# Fitting a nanobody to the strands and loops of a DUF4258 protein

The site on this bacterial DUF4258 domain-containing protein posed a mixed chemical problem. Its strands offered aliphatic side chains to be covered, while nearby aspartates and exposed backbone needed polar partners or access to water. All structures and outcomes below were computed, with binding judged from how a model rated each predicted interface, and none was measured.

Target: MGEFEFSRHAFKRAVERNISEIEIRAAGAHARIIEDYPDDKYSPSCLLLGFTEQRRPLHLQVSCADSALVKIITLYEPDSNKWIDSSRRR

Starting nanobody: QVQLQESGGGLVQAGGSLRLSCAASGNIFSLFAMGWYRQAPGKEREFVAAILSERGTNYADSVKGRFTISRDNAKNTVYLQMNSLKPEDTAVYYCASNFNVYWGQGTQVTVSS

Folding the sequences together gives this model.
Amino acid sequence: MGEFEFSRHAFKRAVERNISEIEIRAAGAHARIIEDYPDDKYSPSCLLLGFTEQRRPLHLQVSCADSALVKIITLYEPDSNKWIDSSRRR
Amino acid sequence: QVQLQESGGGLVQAGGSLRLSCAASGNIFSLFAMGWYRQAPGKEREFVAAILSERGTNYADSVKGRFTISRDNAKNTVYLQMNSLKPEDTAVYYCASNFNVYWGQGTQVTVSS
């Protein structure tokens, strides 16, 4: 994954859900912050919303990385039962 | 679109200090991460420091304890305070943001012995 750094969990999740590098790159390119987690127990993190080229929404949770600005620590397609417009919690 | 503009580079003697600035303009509300890379002549660009939102920070091992990254949200500006500078810190320093989507033009830092 060229310019993206992943946690072990996020890498496993991408493989399990067939979320491709192309999709992650597209979603990340113009992603925006939708929640901030400054008190995350592991490390400060935030939640991003981005879209694939086919307009599928993806959530990317990110934190500081070791050799890059950020790493993706988990990712998923938001559940419409839990999210309004993929961005606001119900 | 976001534009990043570095400033504060220059020539300094070993042991001295410099403060770099990176001012962001444009769609600044899209920024979730900002930080610094550096590239010395003949070397690959390397990560220096990052700030996520307001609290999350991390540093390359070679600069820990000497460099401090901070943000002034009122000015949309990220700073790199560089103390105890060494000749090995000589490089062009680049501000970058998000997944390395936006980059500044670079500012030269030269540390003389």
């Amino acid at each position: 994954m060229g310019e993206f750094e992943f946690s072990r969990h996020a890498f496993k999740r991408a493989v399990e859900r067939n979320i491709s590098e192309i999709e992650i790159r597209a979603a990340g390119a113009h992603a925006r912050i939708i929640e901030d987690y400054p008190d995350d127990k592991y490390s400060p993190s935030c939640l991003l919303l981005g879209f694939t080229e086919q307009r599928r929404p993806l959530h990317l949770q990110v934190s500081c990385a070791d050799s890059a600005l950020v790493k993706i620590i988990t990712l998923y397609e938001p559940d419409s039962n839990k999210w309004i417009d993929s961005s606001r919690r119900r | 679109q976001v534009q990043l503009q570095e400033s504060g580079g220059g020539l300094v003697q070993a042991g001295g200090s410099l403060r770099l600035s990176c001012a962001a303009s444009g769609n600044i509300f899209s920024l979730f991460a900002m930080g610094w890379y550096r590239q010395a002549p003949g070397k690959e660009r390397e990560f220096v420091a990052a700030i996520l939102s307001e609290r999350g920070t991390n540093y390359a091992d070679s600069v820990k304890g000497r460099f401090t990254i901070s943000r002034d949200n009122a000015k949309n500006t990220v700073y790199l305070q560089m103390n105890s500078l060494k000749p090995e810190d000589t490089a062009v320093y680049y501000c970058a943001s998000n997944f390395n989507v936006y980059w500044g033009q670079g500012t030269q830092v030269t540390v003389s012995s």

Numbering runs sequentially along each chain, not by an antibody scheme. Mutations are always in the binder. Each mutant was compared with the template, the best design up to that point.

## The hydrophobic strands

The first mutant combined L52I, S53G and F99L. In CDR2, Leu52 had rested on target Ser45, Cys46, Val62 and Ser63, and Ser53 had hydrogen-bonded to target Asp36. In CDR3, Phe99 had covered a hydrophobic patch including target Phe4, Leu48, Val70 and Ile72. The mutant ranked far lower. Leu99 reached only target Cys64 and Val70, and the Ser53 bond was gone, so either loss may have contributed.

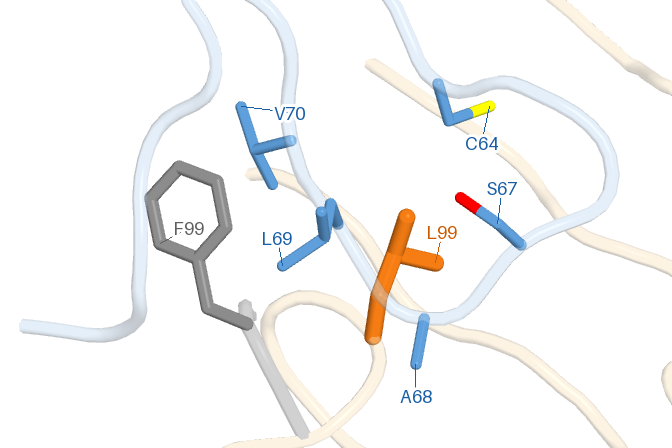
F99L near target Cys64, Leu69 and Val70, with the old side chain gray, the new one orange and target residues blue. Here and below, any dashes link polar atoms that lie close in one sampled model; the discussion ignores those that don't recur across predictions.

G35E, L52R and F99K put charges at a glycine grazing target Leu69 and at two hydrophobic contacts. The combination was predicted to be severely damaging. No reliable pose emerged, plausibly because burying charge against nonpolar surface is costly.

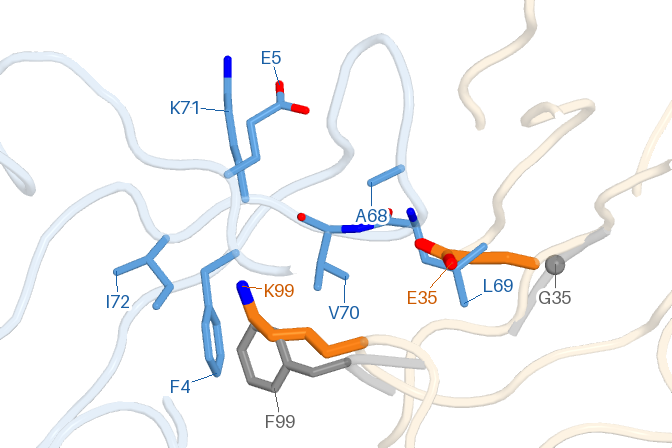
F99K and G35E with target Phe4, Leu69, Val70 and Ile72.

F32Y came with G35E and L52I. Phe32, in CDR1, had lain against target Leu48, Val62 and Val70. Predicted affinity was much lower, and the complex could not be modelled with confidence. Glu35, shared with the previous mutant, was a suspect, as was a tyrosine hydroxyl facing the hydrophobic strands.

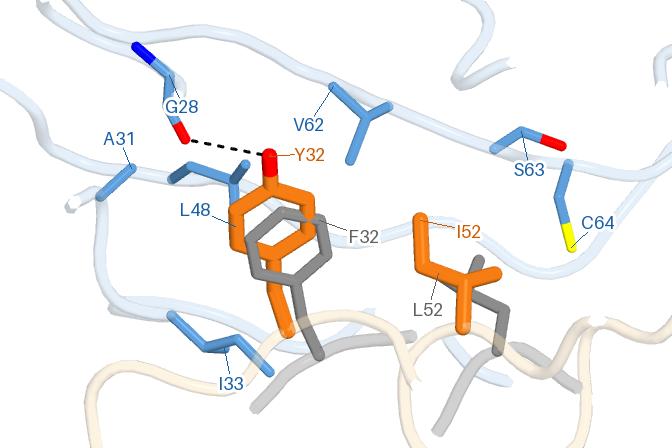
L52I and F32Y with target Ile33, Leu48, Val62 and Cys64.

## The polar rim and CDR2

S30N, E54R and V101T altered the periphery. Ser30 and Val101 had only brushed target Ala31 and Ala29 respectively, and Glu54 had no lasting contact. This mutant ranked higher and became the template. Asn30 lay against target Arg32, while binder Asn58 and Asn100 gained hydrogen bonds to target Asp66 and the Gly2 backbone. Arg54 only skimmed target Asp36, but the charge reversal may have suited that acidic edge.

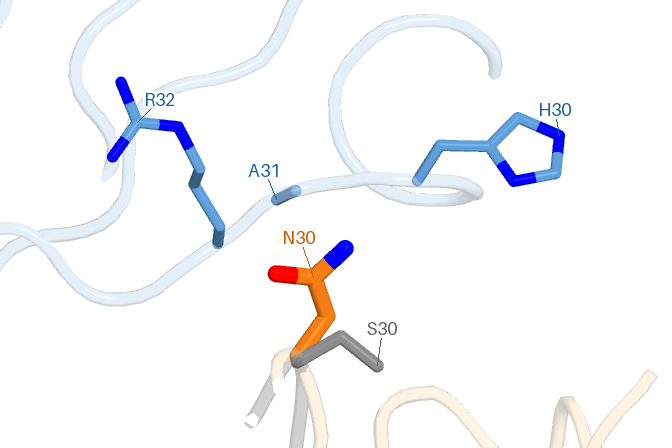
S30N beside target His30, Ala31 and Arg32.

Next came L52D, R55M, T57I and S97V. Leu52 had sat on target Val62 and Ser63, Arg55 had paired with target Asp39, and Thr57 and Ser97 had been marginal contacts. The set was predicted to be highly damaging and gave no credible pose. A carboxylate at the packed position 52 was one likely liability.

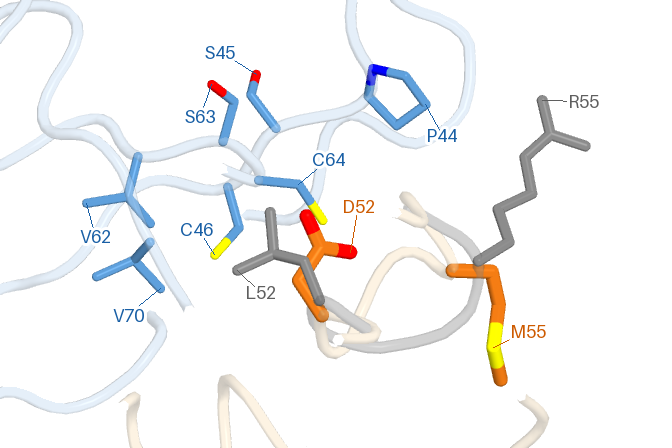
L52D and R55M with target Pro44, Cys46, Val62 and Cys64.

L52F, S53K, S97I and N98L enlarged Leu52, removed the serine bonded to target Asp36, and made light contacts near target Leu69 hydrophobic. The mutant ranked far below the template. Without a dependable pose, crowding in CDR2 remained only a guess.

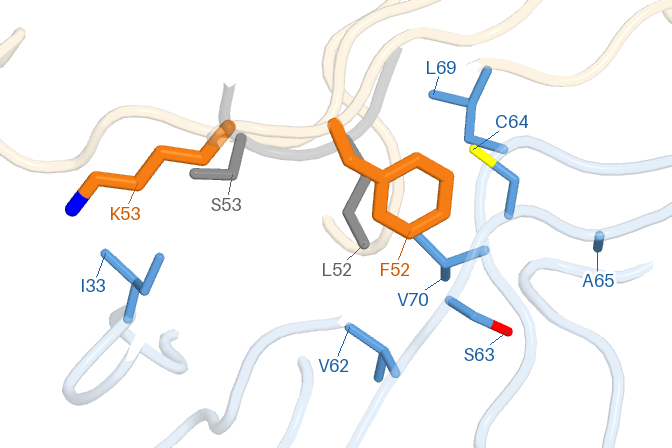
L52F and S53K with target Ile33, Val62, Ser63 and Cys64.

G56I, N58K and N100D followed. Gly56 had grazed target Pro44 and Cys64, Asn58 had bonded to target Asp66 and the Ala65 backbone, and Asn100 to the target's Gly2 backbone. Predicted affinity fell sharply. Yet Ile56 met target Pro44 and Ser45, Lys58 formed a salt bridge with target Asp66, and Asp100 bonded to the target's Glu3 backbone. Lys58 lacked the Ala65 bond and binder Phe47 left target Asp66, but the contacts did not explain so large a drop.

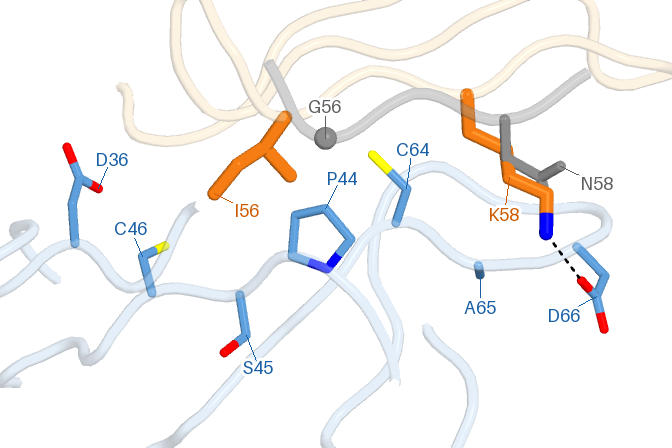
N58K and G56I with target Pro44, Ser45, Cys64 and Asp66.

Of the residues replaced by R54K, R55L, G56D and N98F, only Arg55 had made firm contact, with target Pro38 and Asp39. The mutant ranked much lower and had no trustworthy pose. Removing a positive charge and adding a negative one near the target's aspartates may have been unfavorable.

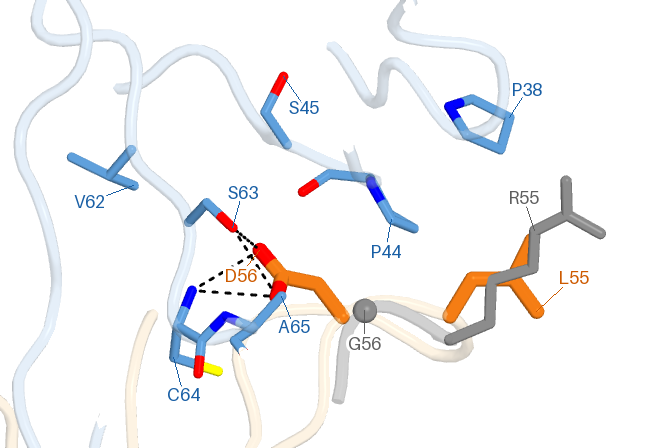
G56D and R55L with target Pro38, Pro44, Ser45 and Cys64.

A50I, L52I, G56Y and S97G changed Leu52, the lightly engaged Gly56, and two small residues beside target Leu69. They were predicted to be strongly damaging. Tyr56 bonded to target Asp36, but positions 50 and 97 and the binder's framework Tyr37 all lost hold of target Leu69. The added bulk may have pushed the binder off that loop.

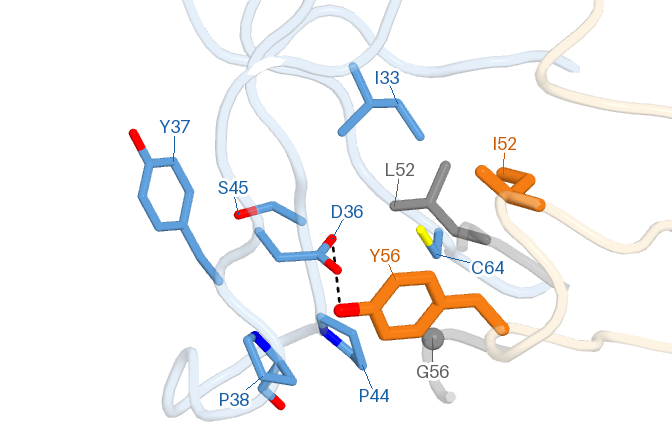
L52I and G56Y with target Asp36, Pro38, Pro44 and Cys64.

## CDR1 and CDR2 across the strands

F32L, A50F, L52K and S53G shrank the ring on target Ile33, Leu48 and Val70, enlarged the alanine on target Leu69, charged position 52 and removed the bond to target Asp36. Predicted affinity was far lower. No pose was convincing, and any of these mutations could have been responsible.

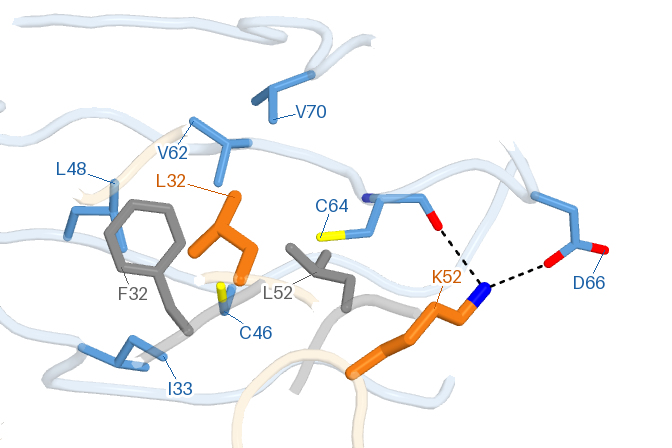
F32L and L52K with target Ile33, Leu48, Val62 and Val70.

F32W, L52I and N58K revisited the same ring, the leucine on target Val62 and Ser63, and the asparagine bonded to target Ala65 and Asp66. The combination was predicted to be advantageous and became the template. Trp32 spread over target Ala31, Ile33, Leu48, Val62 and Val70 and bonded to the target's Gly28 backbone. Ile52 settled on target Ser63 and Cys64, and Lys58 paired with target Asp66, although binder Arg55 lost its salt bridge. The indole, offering both broad surface and an NH donor, was a plausible source of the gain, though it was not tested alone.

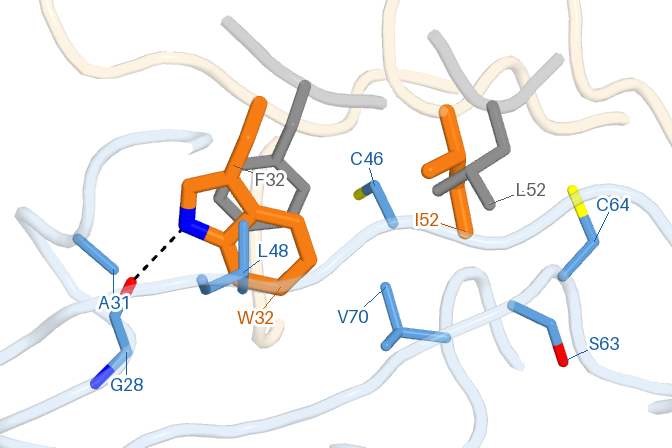
F32W and L52I with target Gly28, Leu48, Cys64 and Val70.

## CDR3 and the target's N terminus

G35T, F99L and N100D were tried next. Phe99 had spanned target Phe4, Ile24, Gly28, Leu60, Val70 and Ile72, whereas Gly35 and Asn100 had made only glancing contact. The mutant ranked lower. Asp100 bonded to the backbone of target Met1 and Gly2, but Leu99 reached only target Arg25, Gly28 and Val70, suggesting that it underfilled the patch.

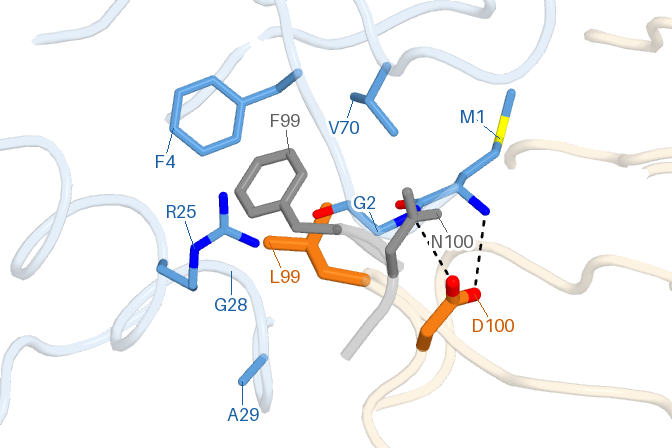
F99L and N100D with target Met1, Gly2, Arg25 and Val70.

F99L and N100D were then joined by L31I, at a residue with no stable target contact. Here the predicted damage was large. The pose shifted, Leu99 missed target Leu60 and Ile72, and binder Tyr37 lost its bond to the target's Leu69 backbone, perhaps because the binder was less well anchored.

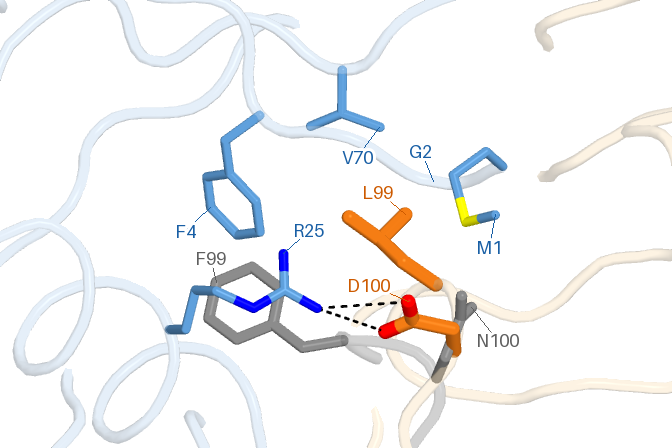
F99L and N100D with target Met1, Gly2, Phe4 and Val70.

The same pair was also combined with F29D, at another position without steady contact. Predicted affinity was lower. Asp29 found no partner, and Leu99 again fell short of target Leu60 and Ile72. The recurring losses pointed toward Leu99, though Asp100 accompanied it in all three mutants.

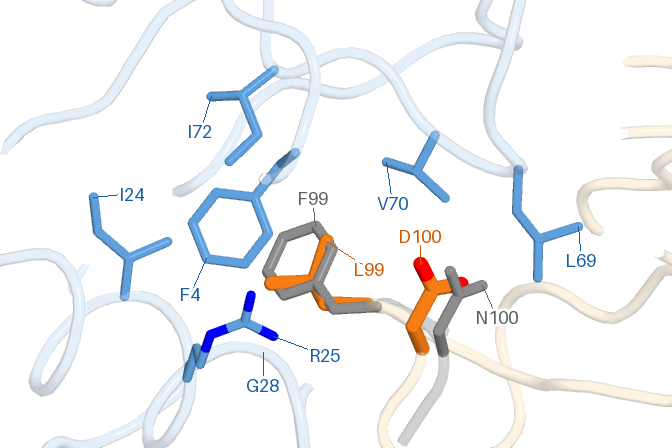
F99L and N100D with target Phe4, Ile24, Arg25 and Val70.

T57W, N98I, N100S and Y102S replaced light contacts at 57 and 100, along with Asn98, bonded to the target's Ala29 backbone, and Tyr102, bonded to target His30. The mutant ranked far lower and could not be placed reliably. Losing those CDR3 hydrogen bonds was a possible cause.

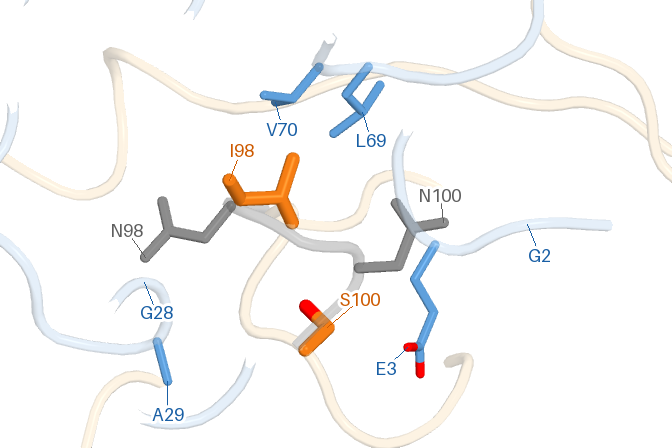
N98I and N100S with target Gly2, Gly28, Ala29 and Leu69.

## The flanking loops

F29D, L31I, G56I and N100D changed uncommitted residues in CDR1, the glycine near target Pro44 and Cys64, and the asparagine near target Gly2. Predicted affinity was higher, and this became the template. In a shifted pose, Ile56 covered target Pro44, Ser45, Ser63 and Cys64, and Asp100 bonded to the backbone of target Met1 and Gly2. Asp29 and Ile31 made only faint contact. Each mutation had appeared in a lower-ranked mutant, so their value apparently depended on context, perhaps on having both Trp32 and Phe99.

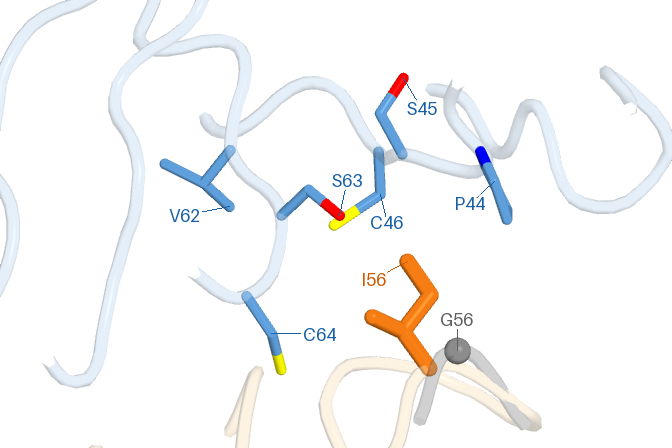
G56I with target Pro44, Ser45, Ser63 and Cys64.

K58F, N98L and F99N removed a lysine bonded to the backbone of target Ala65 and Ala68, the asparagine bonded to target Ala29, and the ring now on target Met1, Leu69 and Val70. They were predicted to be very damaging, and no confident pose remained. Probably each new side chain had the wrong polarity for its surroundings.

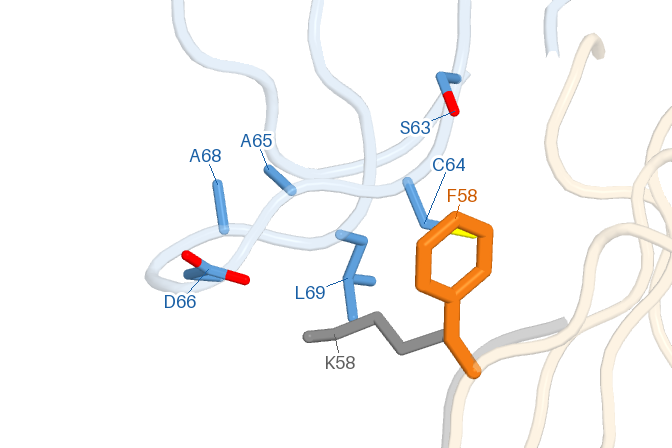
K58F with target Cys64, Ala65, Asp66 and Ala68.

## What the site favored

The best design was the template completed by F29D, L31I, G56I and N100D, which also carried S30N, E54R, V101T, F32W, L52I and N58K. It ranked far higher than the start, with a confidently predicted interface.

Final nanobody: QVQLQESGGGLVQAGGSLRLSCAASGNIDNIWAMGWYRQAPGKEREFVAAIISRRITKYADSVKGRFTISRDNAKNTVYLQMNSLKPEDTAVYYCASNFDTYWGQGTQVTVSS

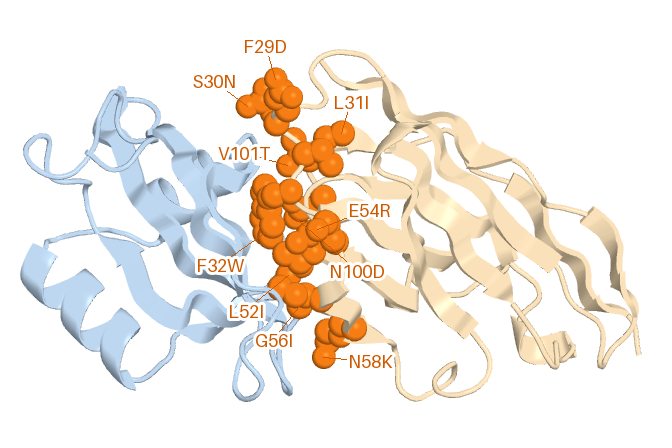
The whole final complex, with the target pale blue, the binder pale orange and side chains that differ from the start as orange spheres.

The predictions favored large aromatics at the binder's center: tryptophan at 32 over target Ile33, Leu48, Val62 and Val70, and phenylalanine at 99 beside target Val70. They favored aliphatic residues at 52 and, in the final context, 56, around target Ser63 and Cys64, with framework Phe47 on target Leu69.

At the rim, the preferred binder residues made hydrogen bonds, mostly to target backbone: Asn30 to His30, Lys58 to Ala65 and Ala68, Asn98 and Thr101 to Ala29, and Asp100 to Met1 and Gly2. Binder Ser53 held target Asp36.

The predictions argued against charge at 35, 52 or 99, smaller residues at 32 or 99, bulk at 50, hydrophobic replacements at 98, and giving up Ser53. Because mutations always came in groups, these preferences were inferences from combinations.